# Mutating a nanobody against a barrier-to-autointegration factor-like protein

The target was the barrier-to-autointegration factor-like protein from the nasuta subgroup.

Target sequence: MNRDYPSTSQKQRDFMEPMGDKLVTRLPGIGETLGDRMTNAGYQKASQVLGQYLAVDQNRQEFGHFMKDTCNANTKQSSDCYNGLKEWTREFL

Starting nanobody, numbered sequentially along the chain: EVQLVESGGGLVQAGGSLRLSCVASGIASISPFMAWYRQPPGNERDWVATIVKEYLLYADSVKGRFTVSRDNAKNTLYLQMNSLEPEDTATYYCWDYGRKIWGQGTLVTVSS

The predicted pose of the binder on its target:
């Protein structure tokens, strides 16, 4: 039985576990293209992006600027990543 | 140009302790937003701990054994490593979130 509940992407559900050594491409909104750009900018691990999210006090606009500046993310990609990190911190912090 | 310099690595027996240090070169201040990573031999760089504002975060594998801290008077980031295990053998790097730079690394070898 496949239960894709409700409007949550598979990637968002898969991310809801301990951070570990996950690559940035495991973050919602960050696929292969954005992940390559992130890695080239020094952000290979999801934990590095989590740290940046916390460094801006979880401010959506500032995080969006970071995403745009670092990997040229669009608004949807940045929002998906932000929401994934927000839910992760709510569950695991 | 700012460089981060780690020190305090070395050879230690399992169950032992080490304290790593990370400082910025010259007159630059260590960032208040820092992390420790490690690269085991032949593997990719793994997250260890983060200190950002009021947040102290640890990888599950080091919780309860490692403590990250900052001493502003000495402009130094520390990683206190206790109850070391052979699996902690790695080159340890500090990461500066604000400057987006890595340190040069310090090798920790834990023998059984």
């Amino acid at each position: 039985m496949n239960r894709d509940y409700p409007s949550t992407s598979q990637k968002q559900r898969d991310f809801m576990e301990p951070m570990g050594d996950k690559l940035v491409t495991r973050l919602p909104g960050i696929g292969e293209t954005l992940g390559d750009r992130m890695t080239n900018a020094g952000y290979q691990k999801a934990s590095q992006v989590l740290g940046q999210y916390l460094a801006v006090d979880q401010n959506r606009q500032e995080f969006g600027h970071f995403m745009k500046d670092t990997c040229n993310a669009n608004t949807k990609q940045s929002s998906d990543c932000y929401n994934g990190l927000k839910e992760w911190t709510r569950e695991f912090l | 140009e700012v460089q981060l310099v780690e020190s305090g690595g070395g050879l230690v027996q399992a169950g032992g302790s080490l304290r790593l240090s990370c400082v910025a070169s010259g007159i630059a201040s260590i960032s208040p937003f820092m992390a420790w990573y490690r690269q085991p031999p032949g593997n990719e760089r793994d997250w260890v701990a983060t200190i950002v504002k009021e947040y102290l975060l640890y990888a599950d594998s080091v919780k309860g054994r490692f403590t990250v801290s900052r001493d502003n008077a000495k402009n130094t980031l520390y990683l206190q490593m206790n109850s070391l295990e052979p699996e902690d053998t790695a080159t340890y790097y500090c990461w500066d979130y604000g400057r987006k730079i890595w340190g040069q690394g310090t090798l920790v070898t834990v023998s059984s």

All structures and changes in binding were predicted by computer, and none was measured in the laboratory.

## CDR2 and the neighbouring loops

The first variant carried L57→V in the binder's CDR2, and the predicted consequence was a loss in binding. L57 had rested against target L93, whereas the valine variant could not be placed reliably on the target. A shorter, β-branched side chain probably reached that nonpolar surface less well. The starting design remained the running best.

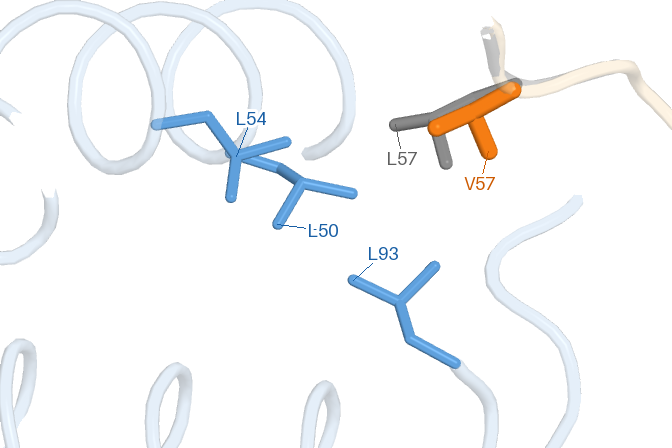
L57→V near target L50, L54 and L93, with the old side chain in gray, the new one in orange and target residues in blue. Throughout, dashed lines are the polar contacts of just the one model drawn; the discussion ignores those that don't recur across predictions.

Together, V52→L and K53→Y in CDR2 and Y97→W in CDR3 were predicted to make the binder stick far less tightly. V52 had touched target L54 and A55, K53 had formed a salt bridge with target D57, and Y97 had lain against target Q48 and G51. No dependable complex emerged. Added bulk or the lost charge could have been responsible.

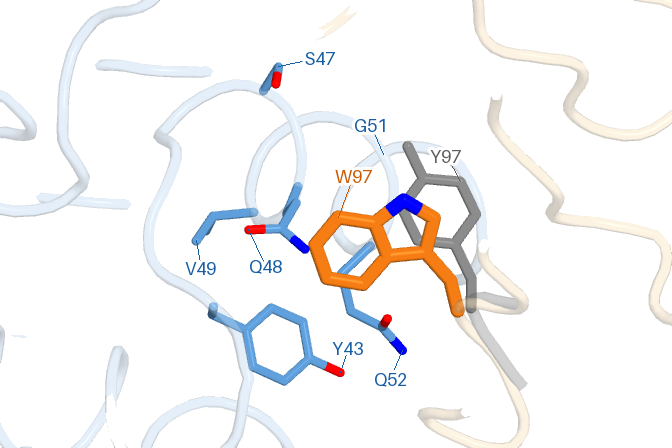
Y97→W overlaid on the earlier complex, near target Y43, Q48, G51 and Q52.

With V52→A and K53→S, the binder was expected to bind less readily. Both mutations shortened side chains that had touched target A55, and serine could not replace the salt bridge to target D57. The variant's position was uncertain, so lost packing and lost charge pairing both remained possible explanations.

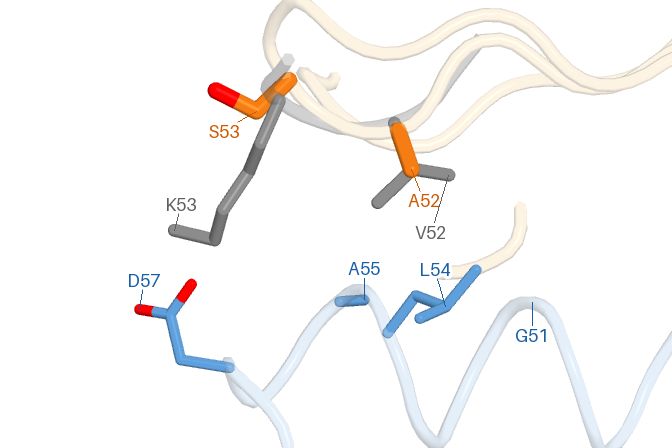
V52→A and K53→S overlaid on the earlier complex, beside target L54, A55 and D57.

When Y55→F in CDR2 was combined with G98→K in CDR3, predicted affinity worsened greatly. Y55 had touched target L54 and L93 and hydrogen-bonded to target Q58, while G98 had made no lasting contact. Phenylalanine lacks tyrosine's hydroxyl, and lysine adds charge and restricts a backbone more than glycine does. Without a reliable complex, these effects could not be separated.

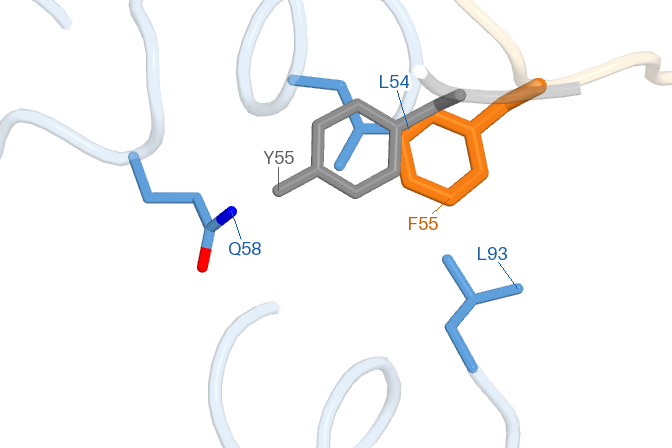
Y55→F beside target L54, Q58 and L93.

Relative to the running best, a variant with F33→A in CDR1 and L57→I was predicted to bind far worse. Alanine removed the ring that had met target A55, and isoleucine moved the branch point of the side chain facing target L93. Either could have loosened the nonpolar packing, but the new contacts could not be established.

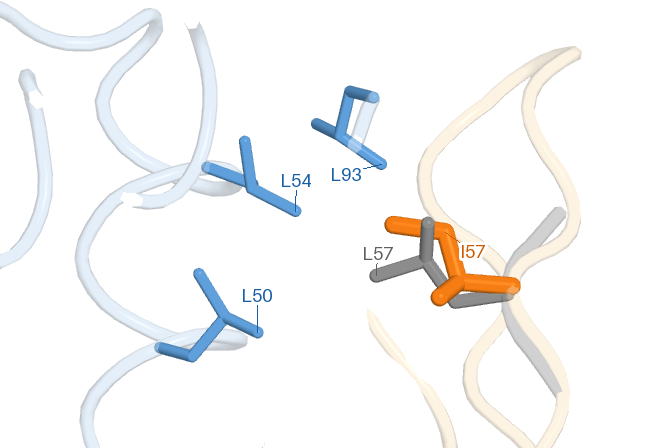
L57→I overlaid on the earlier complex, near target L50, L54 and L93.

## CDR3 and position 52, facing target Y43 to A55

The computed verdict on K100→Q in CDR3 was greatly reduced binding. K100 had lain against the ring of target Y43, and the variant found no convincing placement. Glutamine is polar but shorter and uncharged, which suggested that lysine's reach or positive charge mattered beside this aromatic residue.

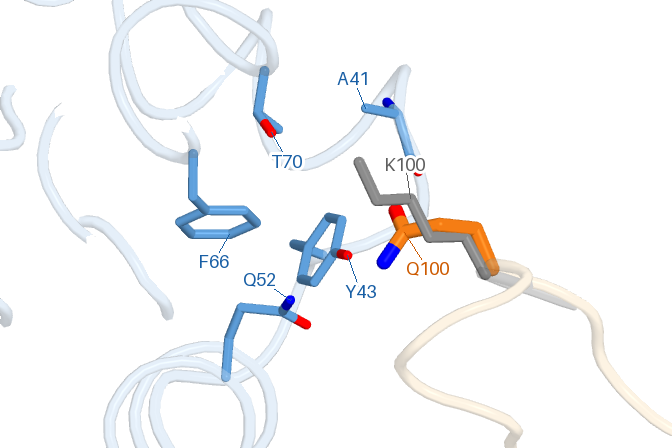
K100→Q overlaid on the earlier complex, near target A41, Y43 and F66.

Pairing V52→Y with Y97→N brought a large predicted loss in complex formation. A bulky ring replaced the compact valine beside target L54 and A55, while a small amide replaced the ring against target Q48 and G51. Crowding at one site and a gap at the other were both plausible, though the modelled complex was too uncertain to show either.

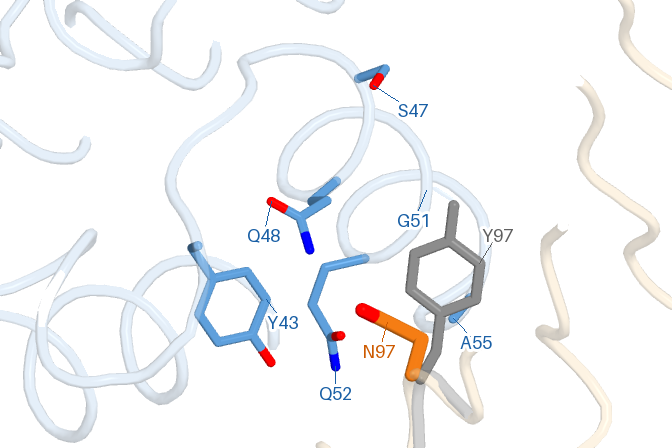
Y97→N overlaid on the earlier complex, near target Y43, Q48 and G51.

K100→M made the binder hold the target far less tightly in the prediction. Methionine is long and flexible like lysine, yet putting it beside target Y43 gave no trustworthy complex. Length alone therefore seemed insufficient, and the positive charge may have contributed through a cation–π attraction to the ring.

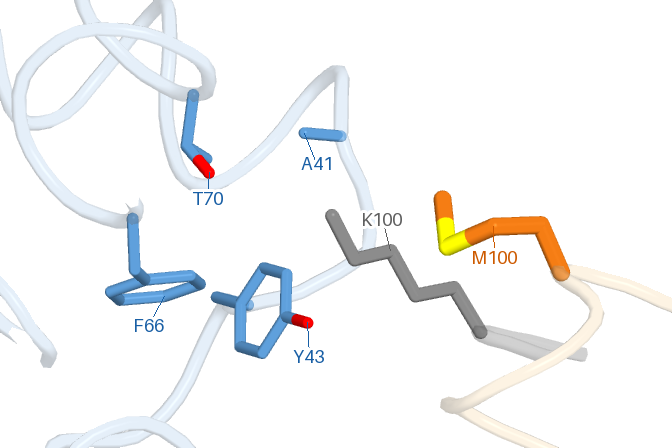
K100→M beside target A41, Y43, F66 and T70.

Carrying K100→E, the binder was expected to bind much less readily. The mutation reversed the charge next to target Y43 and left the binding arrangement unresolved. Polar, nonpolar and acidic replacements had now all fared badly, consistent with a preference for a long, positive side chain in this design.

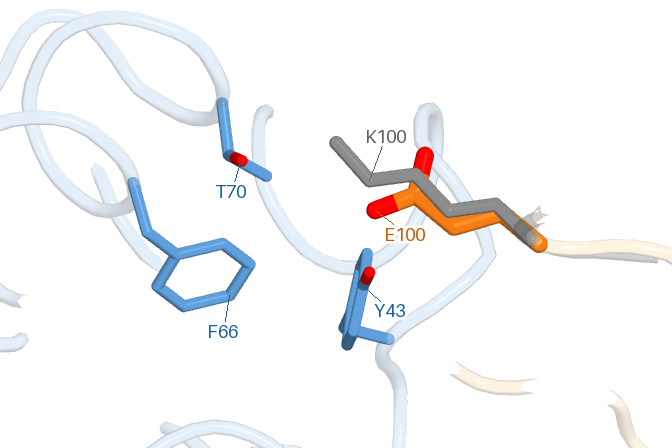
K100→E overlaid on the earlier complex, near target Y43, F66 and T70.

With Y97→R alone, modelled affinity fell steeply. Tyrosine had presented a broad ring to target Q48 and G51, and no reliable contacts could be assigned to arginine. Because glycine has no side chain, target G51 leaves a shallow patch on its helix, which probably suited a flat ring better than a flexible, charged chain.

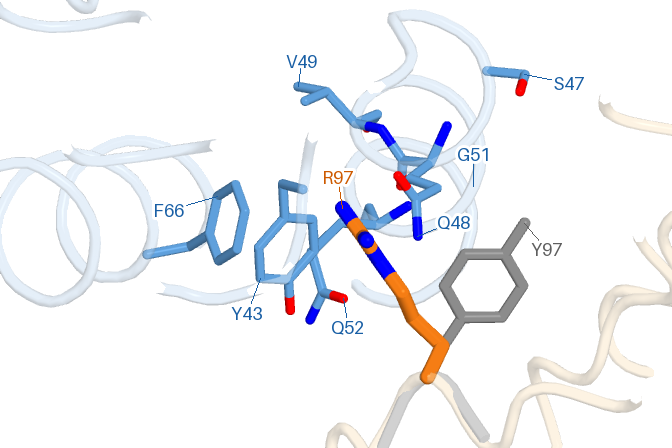
Y97→R overlaid on the earlier complex, near target Y43, Q48, G51 and Q52.

Compared with the running best, still the starting design, V52→Q was predicted to bind far worse. Valine had fitted against target L54 and A55, but the glutamine variant had no well-defined position on the target. Its longer side chain may have been hard to accommodate, and nonpolar neighbours offer an amide little compensation for leaving water.

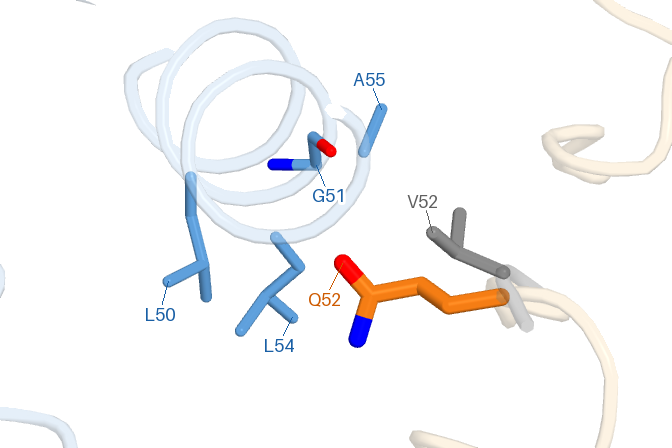
V52→Q overlaid on the earlier complex, beside target L50, G51, L54 and A55.

## Along the target helix from S47 to A55

The computed verdict on L57→F was improved binding. Where leucine had touched target L93, phenylalanine lay against target S47, L50 and L54. The larger ring apparently suited this site because it could span successive turns on one face of the helix.

The binder also shifted as a whole. Its F33 gained contact with target G51 and Q52, and its framework residue Y37 gained a hydrogen bond to the backbone of target G42. In exchange, Y37 lost its hydrogen bond to target S47 and its packing against target Q48, and binder E44 lost its salt bridge to target K45. This variant became the running best.

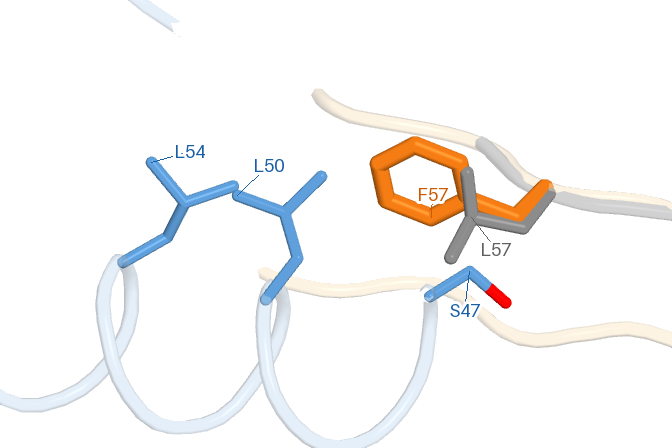
L57→F beside target S47, L50 and L54, with the old binder overlaid on the new complex.

Adding F33→M, Y97→F and G98→D produced a predicted gain in binding. F33 had by now been touching target Y43, G51, Q52 and A55, and the more flexible methionine settled against target Q48, G51 and Q52. F97 kept a ring against target Y43 and also leaned on target Q48, giving up tyrosine's hydrogen bonds to that residue and to the backbone of target G42. D98, like the glycine before it, made no persistent contact.

Elsewhere, binder Y37 lost its bond to target G42, and binder W47 lost contact with target Q48. A better fit may have outweighed the lost hydrogen bonds, but no single mutation could be credited. All three were carried forward.

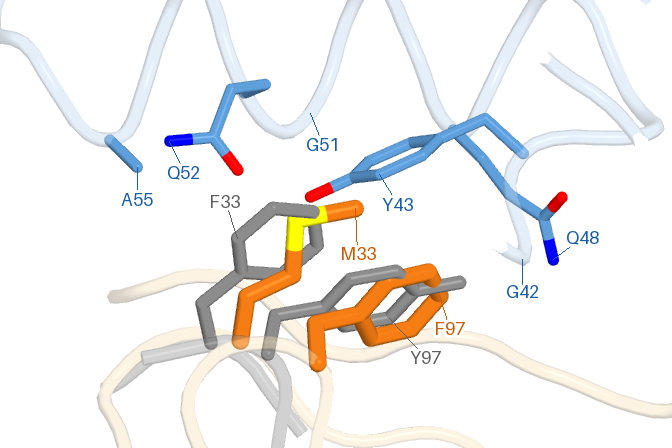
F33→M and Y97→F among target G42, Y43, Q48, G51, Q52 and A55.

## CDR1 and CDR2 around target G51 and L54

Y55→L and L56→F, both in CDR2, were predicted to make the binder stick far less tightly. Y55 had rested on target L54, while L56 had only grazed target M16. The variant could not be positioned with confidence. Losing the ring at position 55 might have weakened packing, or adding one at position 56 might have disturbed the loop.

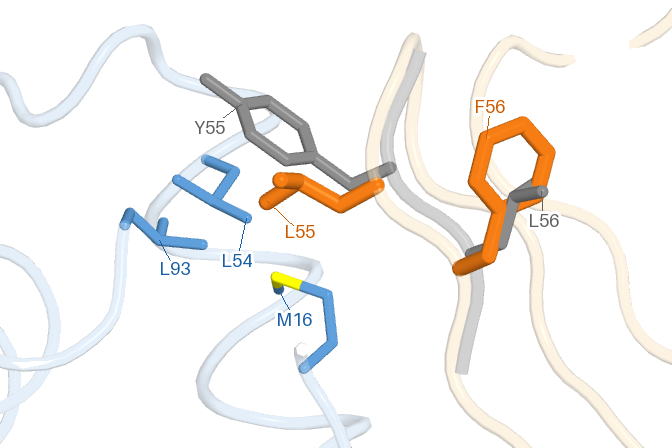
Y55→L and L56→F overlaid on the earlier complex, near target M16, L54 and L93.

With M33→F and F57→L, which restored two starting residues, the binder was expected to bind much less readily. Position 33 exchanged target Q48, G51 and Q52 for A55. F57 had reached target M16, S47, L50 and L54, whereas leucine met target L50 and L93.

The binder shifted, and its W47 moved from target K45 to S47. Its V52 lost contact with target G51, and its K53 lost a hydrogen bond to the backbone of target L54. The pair of M33 and F57 thus appeared to help seat the binder along the helix, and both were retained.

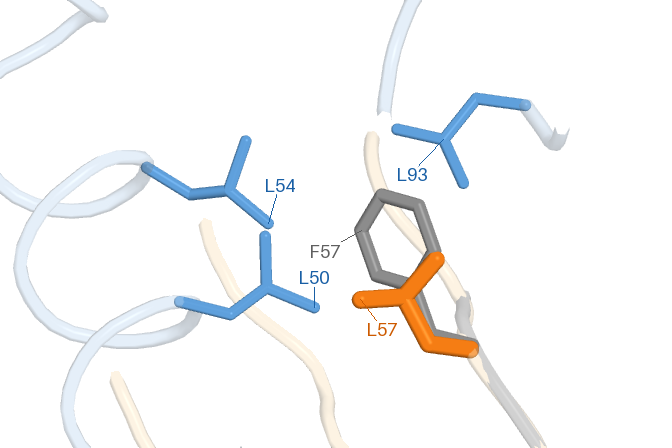
F57→L near target L50, L54 and L93, with the old binder overlaid on the new complex.

After M33→V and L56→V, predicted affinity worsened sharply. Valine probably could not reach across target Q48, G51 and Q52 as methionine had, although no reliable complex was available to confirm this. L56 had merely brushed target M16, but an effect of its replacement on loop shape could not be excluded.

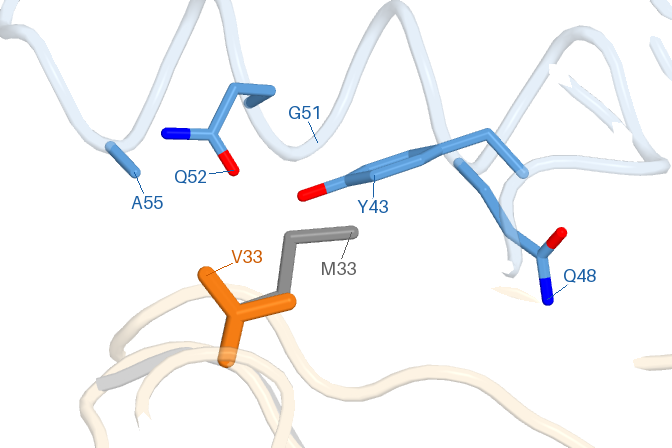
M33→V overlaid on the earlier complex, near target Q48, G51 and Q52.

Against the running best, K53→M was predicted to bind far worse. Lysine had touched target A55, hydrogen-bonded to the backbone of target L54 and formed a salt bridge with target D57. The variant's placement was unresolved. Methionine offers similar length without the charged amino group, so the loss of polar interactions was the likely cause.

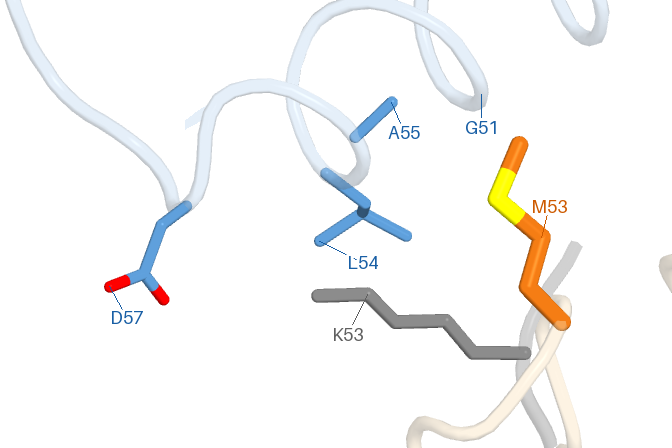
K53→M beside target G51, L54, A55 and D57.

The modelled verdict on Y55→Q was greatly reduced binding. Tyrosine's ring had covered target L54, while the glutamine variant gave no credible arrangement. This single mutation suggested that the target leucine was better matched by a broad, nonpolar surface than by a flexible amide.

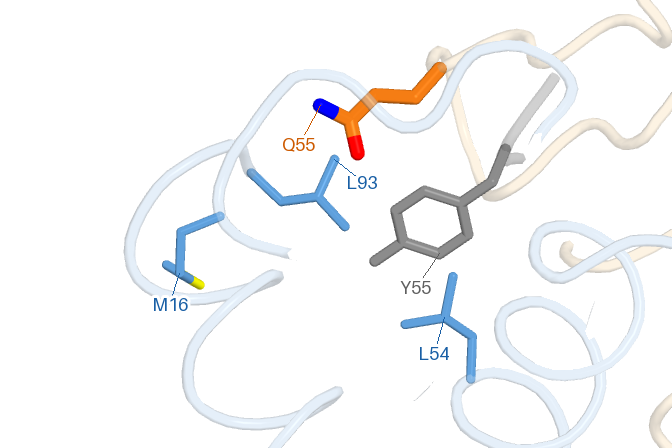
Y55→Q beside target M16, L54 and L93.

For P32→T in CDR1 together with Y55→F, the predicted consequence was a gain in binding. F55 lay against target L54 just as tyrosine had, and neither proline nor threonine at position 32 made steady contact, so the contacts did not explain the gain. Y55→F had earlier accompanied a large loss, but with G98→K and in a design where Y55 hydrogen-bonded to target Q58. Here the hydroxyl appeared dispensable, and both mutations were kept.

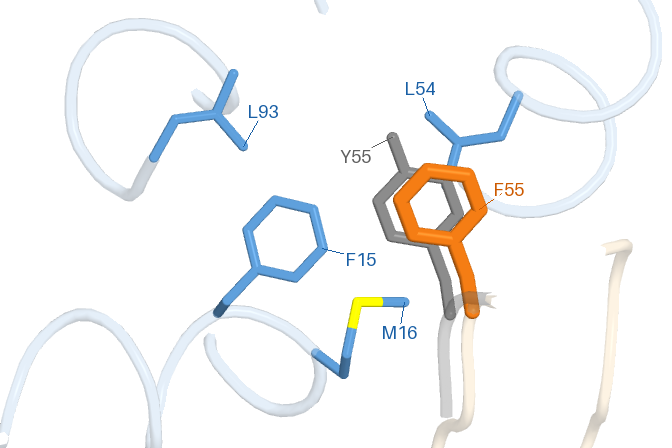
Y55→F beside target F15, M16, L54 and L93.

## The whole interface

The best design overall carried P32→T, F33→M, Y55→F, L57→F, Y97→F and G98→D, and was predicted to bind far better than the starting nanobody, with a confidently modelled interface.

Final sequence: EVQLVESGGGLVQAGGSLRLSCVASGIASISTMMAWYRQPPGNERDWVATIVKEFLFYADSVKGRFTVSRDNAKNTLYLQMNSLEPEDTATYYCWDFDRKIWGQGTLVTVSS

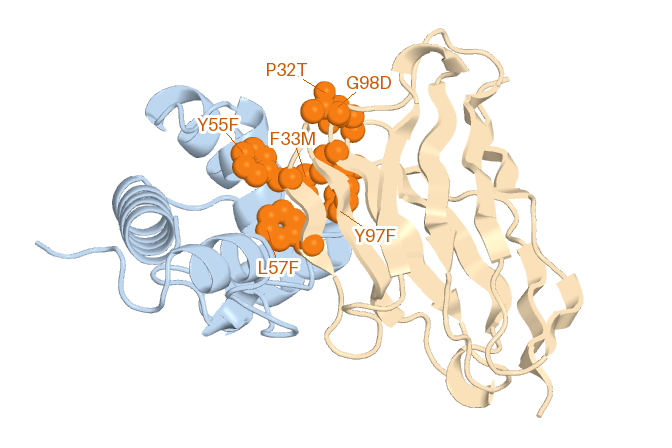
The final complex, with the target in pale blue, the binder in pale orange and side chains that differ from the start as orange spheres.

The predictions favored a binder that covered the target helix from S47 to A55 with mostly nonpolar side chains. The clearest case was phenylalanine at binder position 57, against target M16, S47, L50 and L54. Aromatic rings were also favored at position 55, against target L54, and at position 97, against target Y43 and Q48. A compact valine at 52 fitted target G51 and A55, and methionine at 33 spanned target Q48, G51 and Q52, although its benefit was never isolated.

Around this core, the predictions favored lysine at binder position 53 to pair with target D57. In the framework, which was never mutated, Y37 hydrogen-bonded to target Q48, W47 touched target K45, and D60 made a backbone hydrogen bond to target D21 despite their like charges. Lysine at 100 was strongly preferred in the starting design, though it was not among the final contacts.

The changes to avoid, according to the predictions, were glutamine at binder position 52 or 55, arginine at 97, a smaller side chain at 57, and removal of the positive charge at 53 or 100. Small residues at 33 were also disfavored, but were tested only alongside other mutations.